# Variants of a minibinder against a bacterial HTH gntR-type domain-containing protein

The target was a bacterial HTH gntR-type domain-containing protein.

Target sequence: MTSPVPPSLQRVRRRPRLAEAVVEDLVNAIVTETYPAGSALPPEGILGDMYEVSRTVVREATMALTEKGLVVSQQGRGTIVREANAWDMLDPMILAALFRREDGLAYLDNLSEIRSLLEGAMAAKAAQRRTPETIAELKAQIEKLESLIQMPAAYVHEDVAFHDIIMRISGDKLSKAVIDGVQSEALRTHGYSGKLNVEHVRETHEAHRRICDAIVSGDSDGAARAMREHIEGSWARRRAQGPQNG

Starting binder, the first parent: MRRFEGLNPANLARYIRRKARKLRRMERRGDDPARFRYFRKFVRHRRRTARRYEEMAPYIAAALT

Folding the sequences together gives this model.
């Protein structure tokens, strides 16, 4: 009996935590070119030794890499790393690894552009769709954010929630799904420390207030512009300080 | 039996040191040259990953906010 459900819904099974950790590291190794395109991964026995896991775990990890488009099994040659054009570029693990490549800032430039375009449009839609209830929800979230300015790590978590509220109110489920997919794994695997500068958080908060005000007033064009300026400005300020050679 | 604990930065330094010691033992014993090269590449990969995790975190956070 063949399942009528699309492969993305039927074949994706929750992997044991150990296998998922191995997959994540191998995704990083492939994407950052420790194992370049066209080369073979280490043999299964070596991978088992390196990660201190069973052959079953290694095979599960290799299967996950195949599903992501990163490798292909070739009889007599082992598991071969594929060219980047075969990769599932919207896969959260692959995206998170791309951000950590030597050229990771270029991928973050692309992320900022995607966010600016889609979230700007969603902010405009949220302004058009405003109700007393959505206005109250946004104002409550802004008040929560203000209470967290002195706690930057907590502010970041509620910042994500602020954007999520706007995207939900917009009614644009497809654009929201794209943004959710791009951000989710990067946030999950974050190395984000509590080293954020409170002054930068205050600047970010001022931008959030401008977005909220535009949405509350029903100013669609203003909401889109405020959202784009926020996303682009936040990235541009950090981007200018890039990890550059000395 | 110790297990791979993923990309957690706090545990990564300990993991790298343990694997670096294993690599030095393999070199002294004259273990299989191919096996030695795989492990050397692995240790280097783990070191670079730890460094990039910390280095890129503020940039990823800025791009997400």
């Amino acid at each position: 009996m063949t399942s009528p459900v699309p492969p993305s819904l039927q074949r994706v099974r929750r992997r044991p935590r150990l296998a998922e950790a191995v997959v994540e590291d191998l995704v990083n190794a492939i994407v950052t070119e420790t194992y370049p395109a066209g080369s073979a991964l280490p043999p299964e026995g070596i991978l088992g030794d390196m990660y201190e896991v069973s052959r079953t775990v290694v095979r599960e990890a290799t299967m996950a890499l195949t599903e992501k488009g990163l490798v292909v099994s070739q009889q007599g040659r082992g598991t071969i790393v594929r060219e980047a054009n075969a990769w599932d570029m919207l896969d959260p693990m692959i995206l998170a690894a791309l951000f950590r490549r030597e050229d990771g800032l270029a991928y973050l430039d692309n992320l900022s552009e995607i966010r600016s375009l889609l979230e700007g449009a969603m902010a405009a839609k949220a302004a058009q769709r405003r109700t007393p209830e959505t206005i109250a929800e946004l104002k409550a979230q802004i008040e929560k954010l203000e209470s967290l300015i002195q706690m930057p790590a907590a502010y970041v978590h509620e910042d994500v929630a602020f954007h999520d509220i706007i995207m939900r109110i917009s009614g644009d489920k497809l654009s929201k799904a794209v943004i959710d997919g791009v951000q989710s794994e990067a946030l999950r695997t974050h190395g984000y420390s509590g080293k954020l500068n409170v002054e930068h958080v205050r600047e970010t908060h001022e931008a959030h207030r401008r977005i909220c005000d535009a949405i509350v007033s029903g100013d669609s064009d203003g909401a889109a512009r405020a959202m784009r300026e926020h996303i682009e400005g936040s990235w541009a300020r950090r981007r200018a300080q890039g990890p550059q050679n000395g | 039996m110790r297990r791979f604990e993923g990309l957690n930065p706090a545990n990564l330094a300990r993991y790298i040191r343990r694997k670096a010691r294993k690599l030095r033992r393999m070199e002294r014993r004259g273990d299989d040259p191919a096996r030695f090269r795989y492990f050397r590449k692995f240790v280097r990969h783990r070191r670079r990953t730890a460094r990039r995790y910390e280095e890129m975190a503020p940039y990823i956070a800025a791009a997400l906010t």

All structures were computer models, and effects on binding were predicted from their interfaces rather than measured.

1. The first mutant combined F4V, F42L and I60L. Binder F4 had touched target A21, V22, D25 and Y51; F42, target M50 and Y51; and I60, target F99, R100 and L108. It ranked lower and was dropped. V4 had no stable partner, L42 kept both neighbours, and L60 traded target R100 for G191. Losing aromatic surface may have mattered, but no edit was isolated.

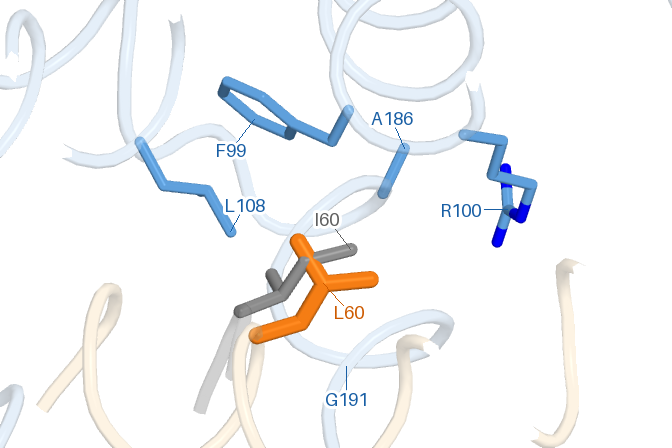
I60L near target F99, R100 and L108, with the old side chain gray, the new one orange and target residues blue. Dashes in these pictures mark polar contacts in a single prediction; the text follows the consensus of the predictions, so the two can differ.

2. Y15F, H45S and Y53L replaced residues hydrogen-bonded, respectively, to the target's M50 backbone, D25 and T189 backbone. This mutant was a better predicted binder and became the parent. F15 only grazed the target, S45 bonded to target T34, and L53 lay against target R100 and H190. With those earlier bonds gone, the contacts did not readily explain the gain.

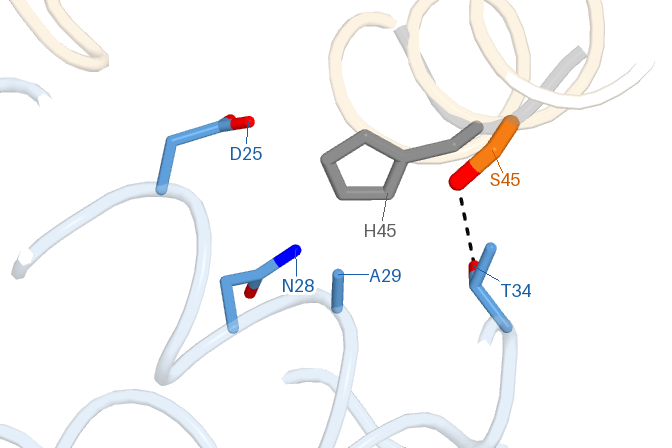
H45S beside target D25, N28, A29 and T34.

3. K19L, R52E and A62E came together. Binder K19 had formed a salt bridge with target E52, binder R52 had bonded to the backbone of target R100 and R101, and A62 had touched target R238. The mutant ranked far lower and was discarded. It could not be placed reliably on the target, so any explanation, including the shift toward negative charge, remained conjecture.

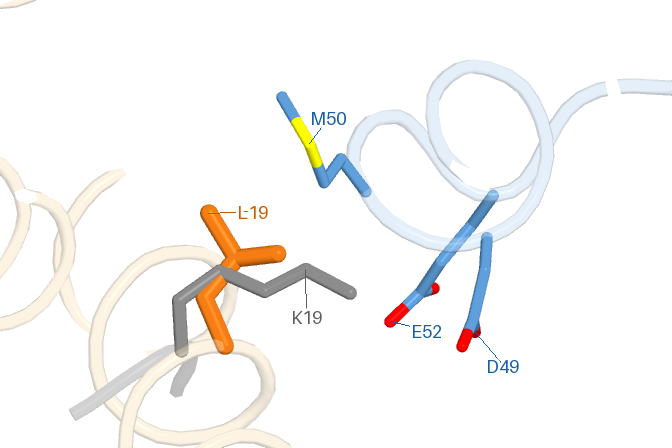
K19L, overlaid on the parent's pose, near target D49, M50 and E52.

4. F36I altered a residue in the binder's second helix that had no lasting contact with the target. The edit was predicted to be helpful and was carried forward. I36 also lacked a stable partner, so direct contacts did not account for the result.

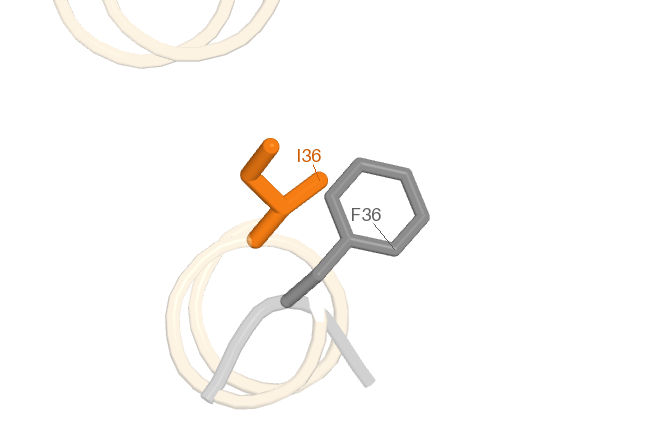
F36I, with no target residue near enough to draw.

5. R3W, T49Q and R52E changed residues that had met target L18, N28 and the R100–R101 backbone, respectively. The result was a poorer predicted binder, and the parent stayed. W3 reached target A21, V22 and Y51, while Q49 touched target N28 without the former hydrogen bond. Binder E52 lost the backbone bonds and sat near target E102, where repulsion between acids plausibly contributed.

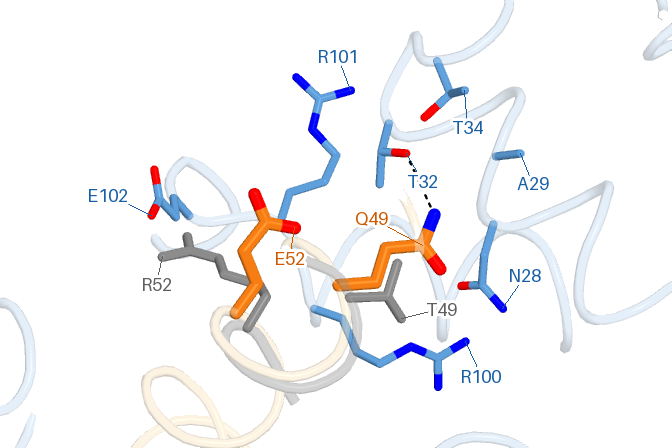
R52E and T49Q with target N28, R100, R101 and E102.

6. S45H and L53Y restored two starting residues, alongside R46L. Binder S45 had bonded to target T34, R46 had paired with target D25, and L53 had touched target R100 and H190. The mutant ranked higher and became the parent. H45 hydrogen-bonded to both D25 and T34 of the target and lay against its N28 and A29; L46 only brushed target D25, and Y53 kept target R100. The histidine's broader fit may have offset the lost salt bridge, although its share was not isolated.

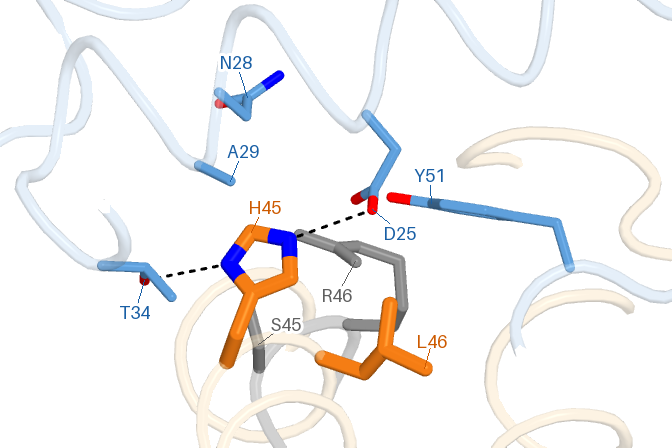
S45H and R46L near target D25, N28, A29 and T34.

7. Y59W enlarged a ring that had rested against target L105, W235, G242 and P243. It was predicted to be harmless, and was not kept. W59 retained those partners and added target R238 and R239, suggesting room for a larger ring but little need for one.

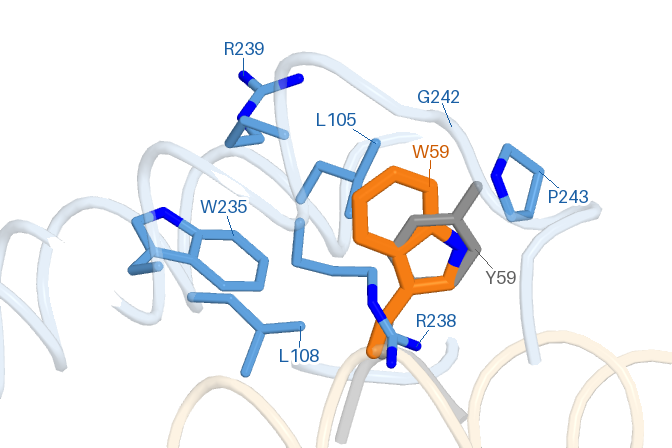
Y59W among target L105, W235, R238 and P243.

8. R2E, R35V and Y59F followed. The binder's R2 backbone had bonded to target E52, R35 had met target I46 and D49, and Y59 had occupied the target's L105–W235 patch. The ranking hardly moved, leaving the parent in place. E2 disengaged, V35 kept target I46 without the D49 salt bridge, and F59 covered the same patch. The tyrosine hydroxyl seemed dispensable.

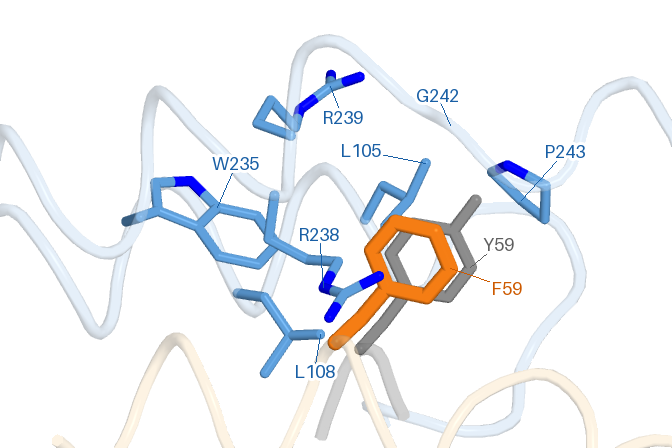
Y59F beside target L105, W235, G242 and P243.

9. In the mutant with R3G, Y53E and I60T, the old R3 had touched target L18 and E52; Y53, target R100; and I60, target F99, R100 and L108. It ranked level with the parent, which was retained. G3 made only slight contact and T60 kept just target F99, but E53 formed a salt bridge with target R100 that may have compensated.

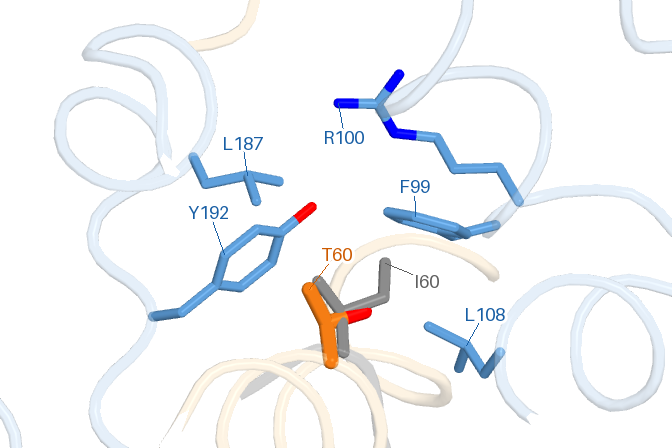
I60T near target F99, R100 and L108.

10. A13P, A61E and L64I edited a first-helix residue without stable partners, a neighbour of target Y192, and a leucine against target L111 and Q183. Together they were predicted to be harmless but were not adopted. P13 stayed out of contact, E61 hydrogen-bonded to target S193, and I64 met target Q183, A186 and L187. The binder's C-terminal end apparently accepted alternative arrangements.

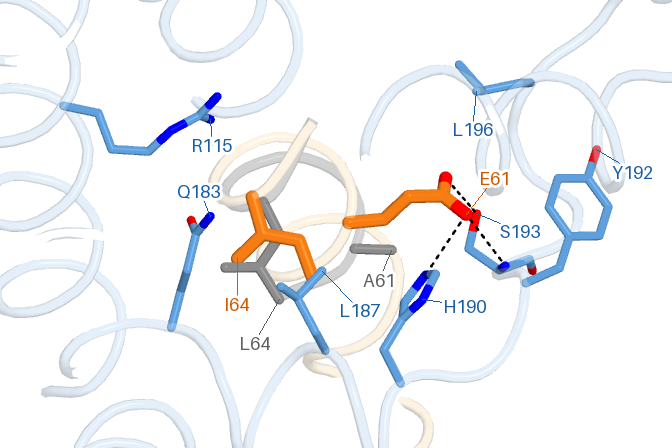
L64I and A61E with target Q183, L187, Y192 and S193.

11. F4D, K19T and Y38F replaced a loop ring lying between target A21 and Y51, a lysine paired with target E52, and a tyrosine against target P42, P43 and I46. Predicted binding was about the same, and the parent stood. D4 merely skimmed target R13 and L18, T19 disengaged, and F38 preserved the ring's contacts. Binder F4 and K19 thus seemed less important than their contacts implied.

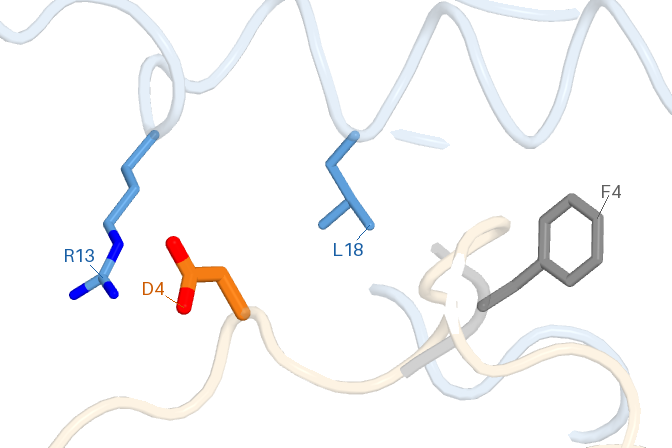
F4D near target R13 and L18, with the old binder overlaid on the new pose.

12. F42I, T49N and R52N all fell in the second helix. Binder F42 had lain against target M50 and Y51, T49 had no stable partner, and R52 had bonded to the target's R100–R101 backbone. The combination was predicted to be very harmful and was rejected. I42 lost target Y51, N49 made only glancing contacts, and N52 kept just the bond to target R100. Shorter side chains at binder 42 or 52 were the likely cause, as both positions had changed in earlier low-ranking mutants.

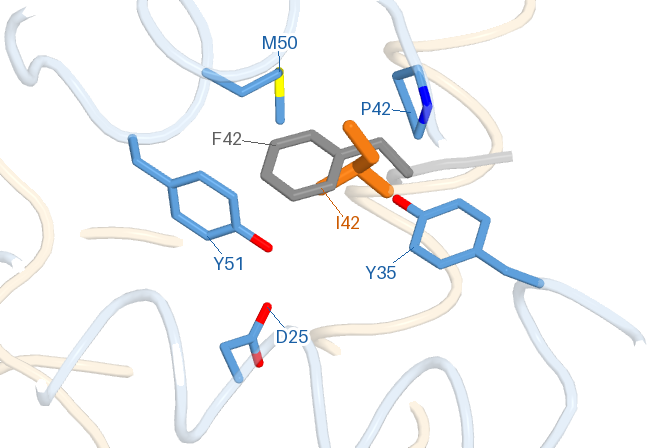
F42I beside target M50 and Y51.

13. L7P, T49L and M56R changed a loop residue touching target E24, the unengaged threonine, and a methionine against target R100 and L105. The mutant ranked alongside the parent without replacing it. P7 kept its partner, L49 reached target N28, and R56 added bonds to the backbone of target F99, R101 and E102. Arginine's long stem probably stood in for methionine, since both old neighbours remained.

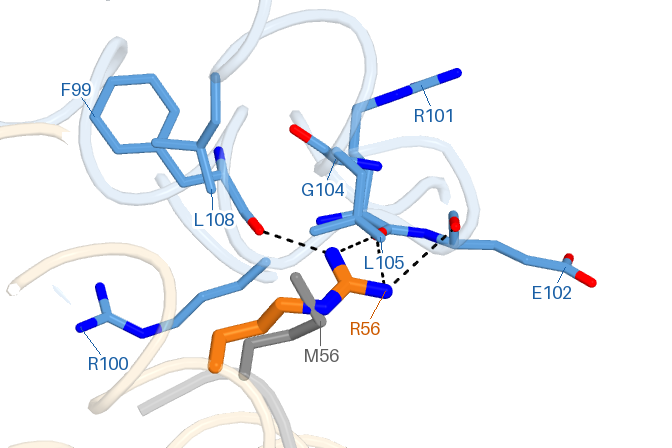
M56R among target F99, R100, R101, E102 and L105.

14. L7I alone altered the binder's contact with target E24. It made no appreciable difference to the ranking and was not retained. I7 touched target D25 as well as E24, and this loop position appeared insensitive to side-chain shape.

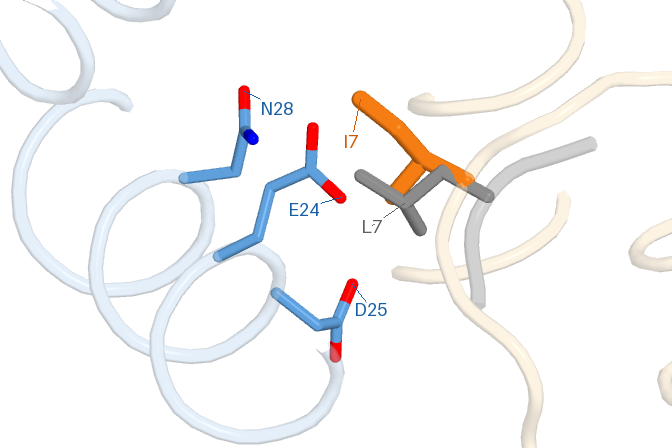
L7I near target E24, D25 and N28.

15. F15Y, K19M and P58D were combined. Binder F15 had touched target Y51, K19 had engaged target M50 and E52, and P58 had grazed target R238. This was a comparable predicted binder, so the parent remained. Y15 bonded to the target's M50–Y51 backbone, M19 made little contact, and D58 met target K195. Binder K22 gained a salt bridge with target E52, perhaps substituting for K19.

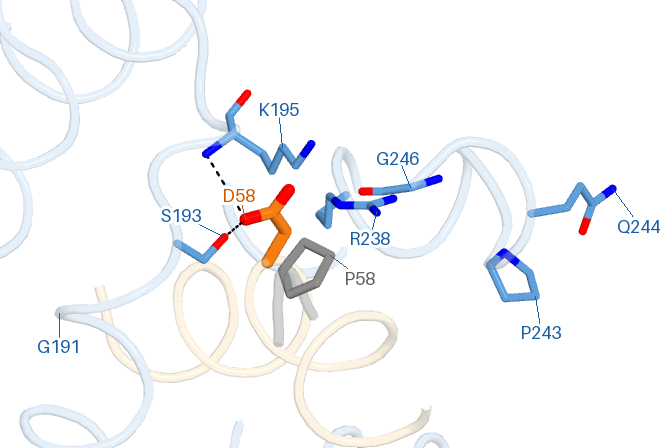
P58D near target K195 and R238.

16. F15V, R48S and A63I replaced a ring against target Y51, an arginine brushing target T32, and an alanine beside target L108 and W235. The set was predicted to be harmless and went no further. V15 and S48 had no stable partners, whereas I63 added target L111 and S112. Either the changes balanced or each mattered little.

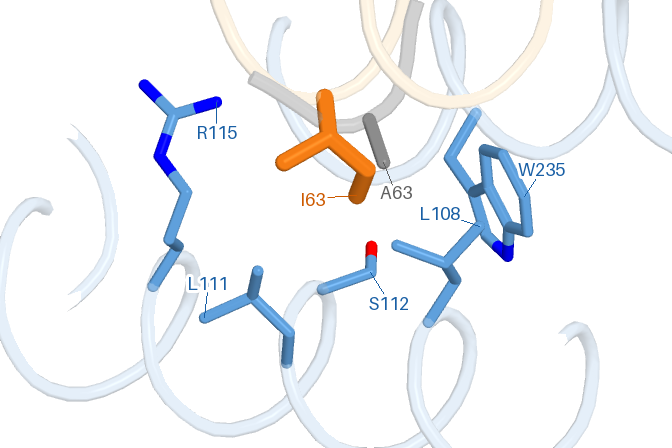
A63I among target L108, L111, S112, R115 and W235.

17. Y53R, Y59W and I60L edited residues lying against target R100, the L105–W235 patch, and F99, R100 and L108, respectively. The rank was essentially unchanged, as was the parent. R53 touched target T189 and approached the like-charged R100, W59 spread onto target R238 and R239, and L60 met target F99 and A186. Any repulsion was presumably mild or offset.

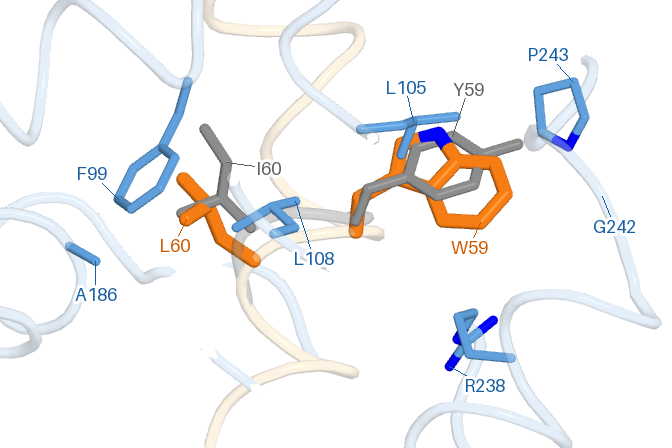
Y59W and I60L with target F99, L105, A186 and R238.

18. L7I, R18K and R35W changed residues that had touched target E24, paired with target E52, and met target I46 and D49, respectively. The mutant ranked about equal to the parent and was not adopted. I7 and K18 preserved the old interactions, and W35 kept both neighbours without a salt bridge. As with R35V, the charge at binder 35 seemed optional.

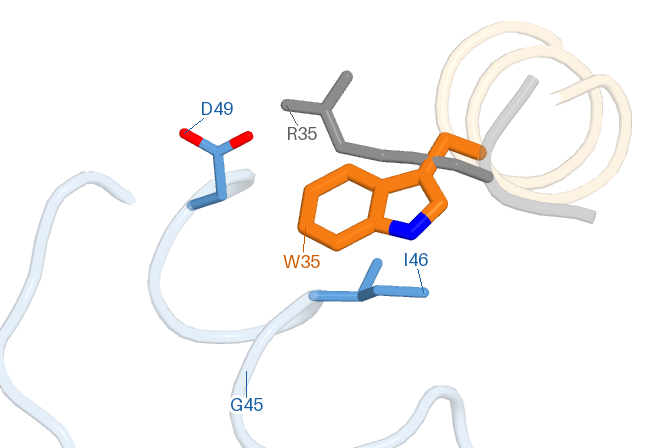
R35W beside target G45, I46 and D49.

The best design was mutant 6, which differed from the start by Y15F, F36I and R46L. It ranked far higher than the start, and its interface was predicted with confidence.

Final sequence: MRRFEGLNPANLARFIRRKARKLRRMERRGDDPARIRYFRKFVRHLRRTARRYEEMAPYIAAALT

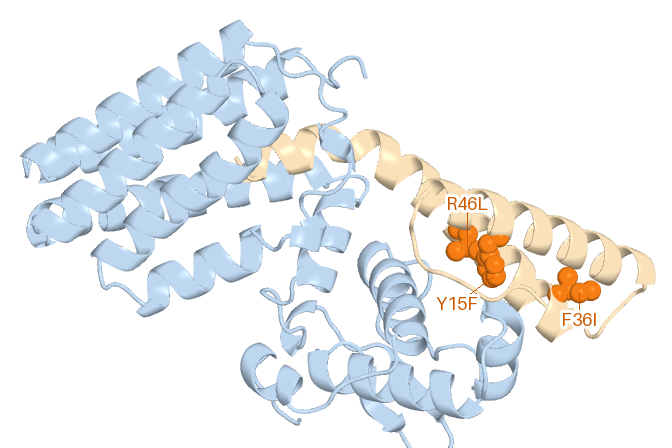
The final complex, with the target pale blue, the binder pale orange and side chains differing from the start as orange spheres.

The predictions favored a binder whose second helix carried most of the interface. They pointed to an aromatic F42 against target M50 and Y51, and a long, positive R52 reaching the backbone of target R100 and R101. Every mutant altering either ranked lower, although always with other edits present. The best design also placed H45 between target D25 and T34, with nonpolar F15, I36 and L46; of these, only I36 was shown to help by itself.

Elsewhere, the models accepted tyrosine or phenylalanine at binder 38, against target P42, P43 and I46, and any tested aromatic ring at 59, against target L105 and W235. Binder M56, I60, A63 and L64 supplied nearby nonpolar contacts but tolerated substitution, as did the N-terminal loop and the salt-bridging K19 and R35 in some combinations. The predictions argued against smaller aliphatic residues at binder 42 and short or acidic ones at 52, and extra contacts alone did not ensure a higher rank.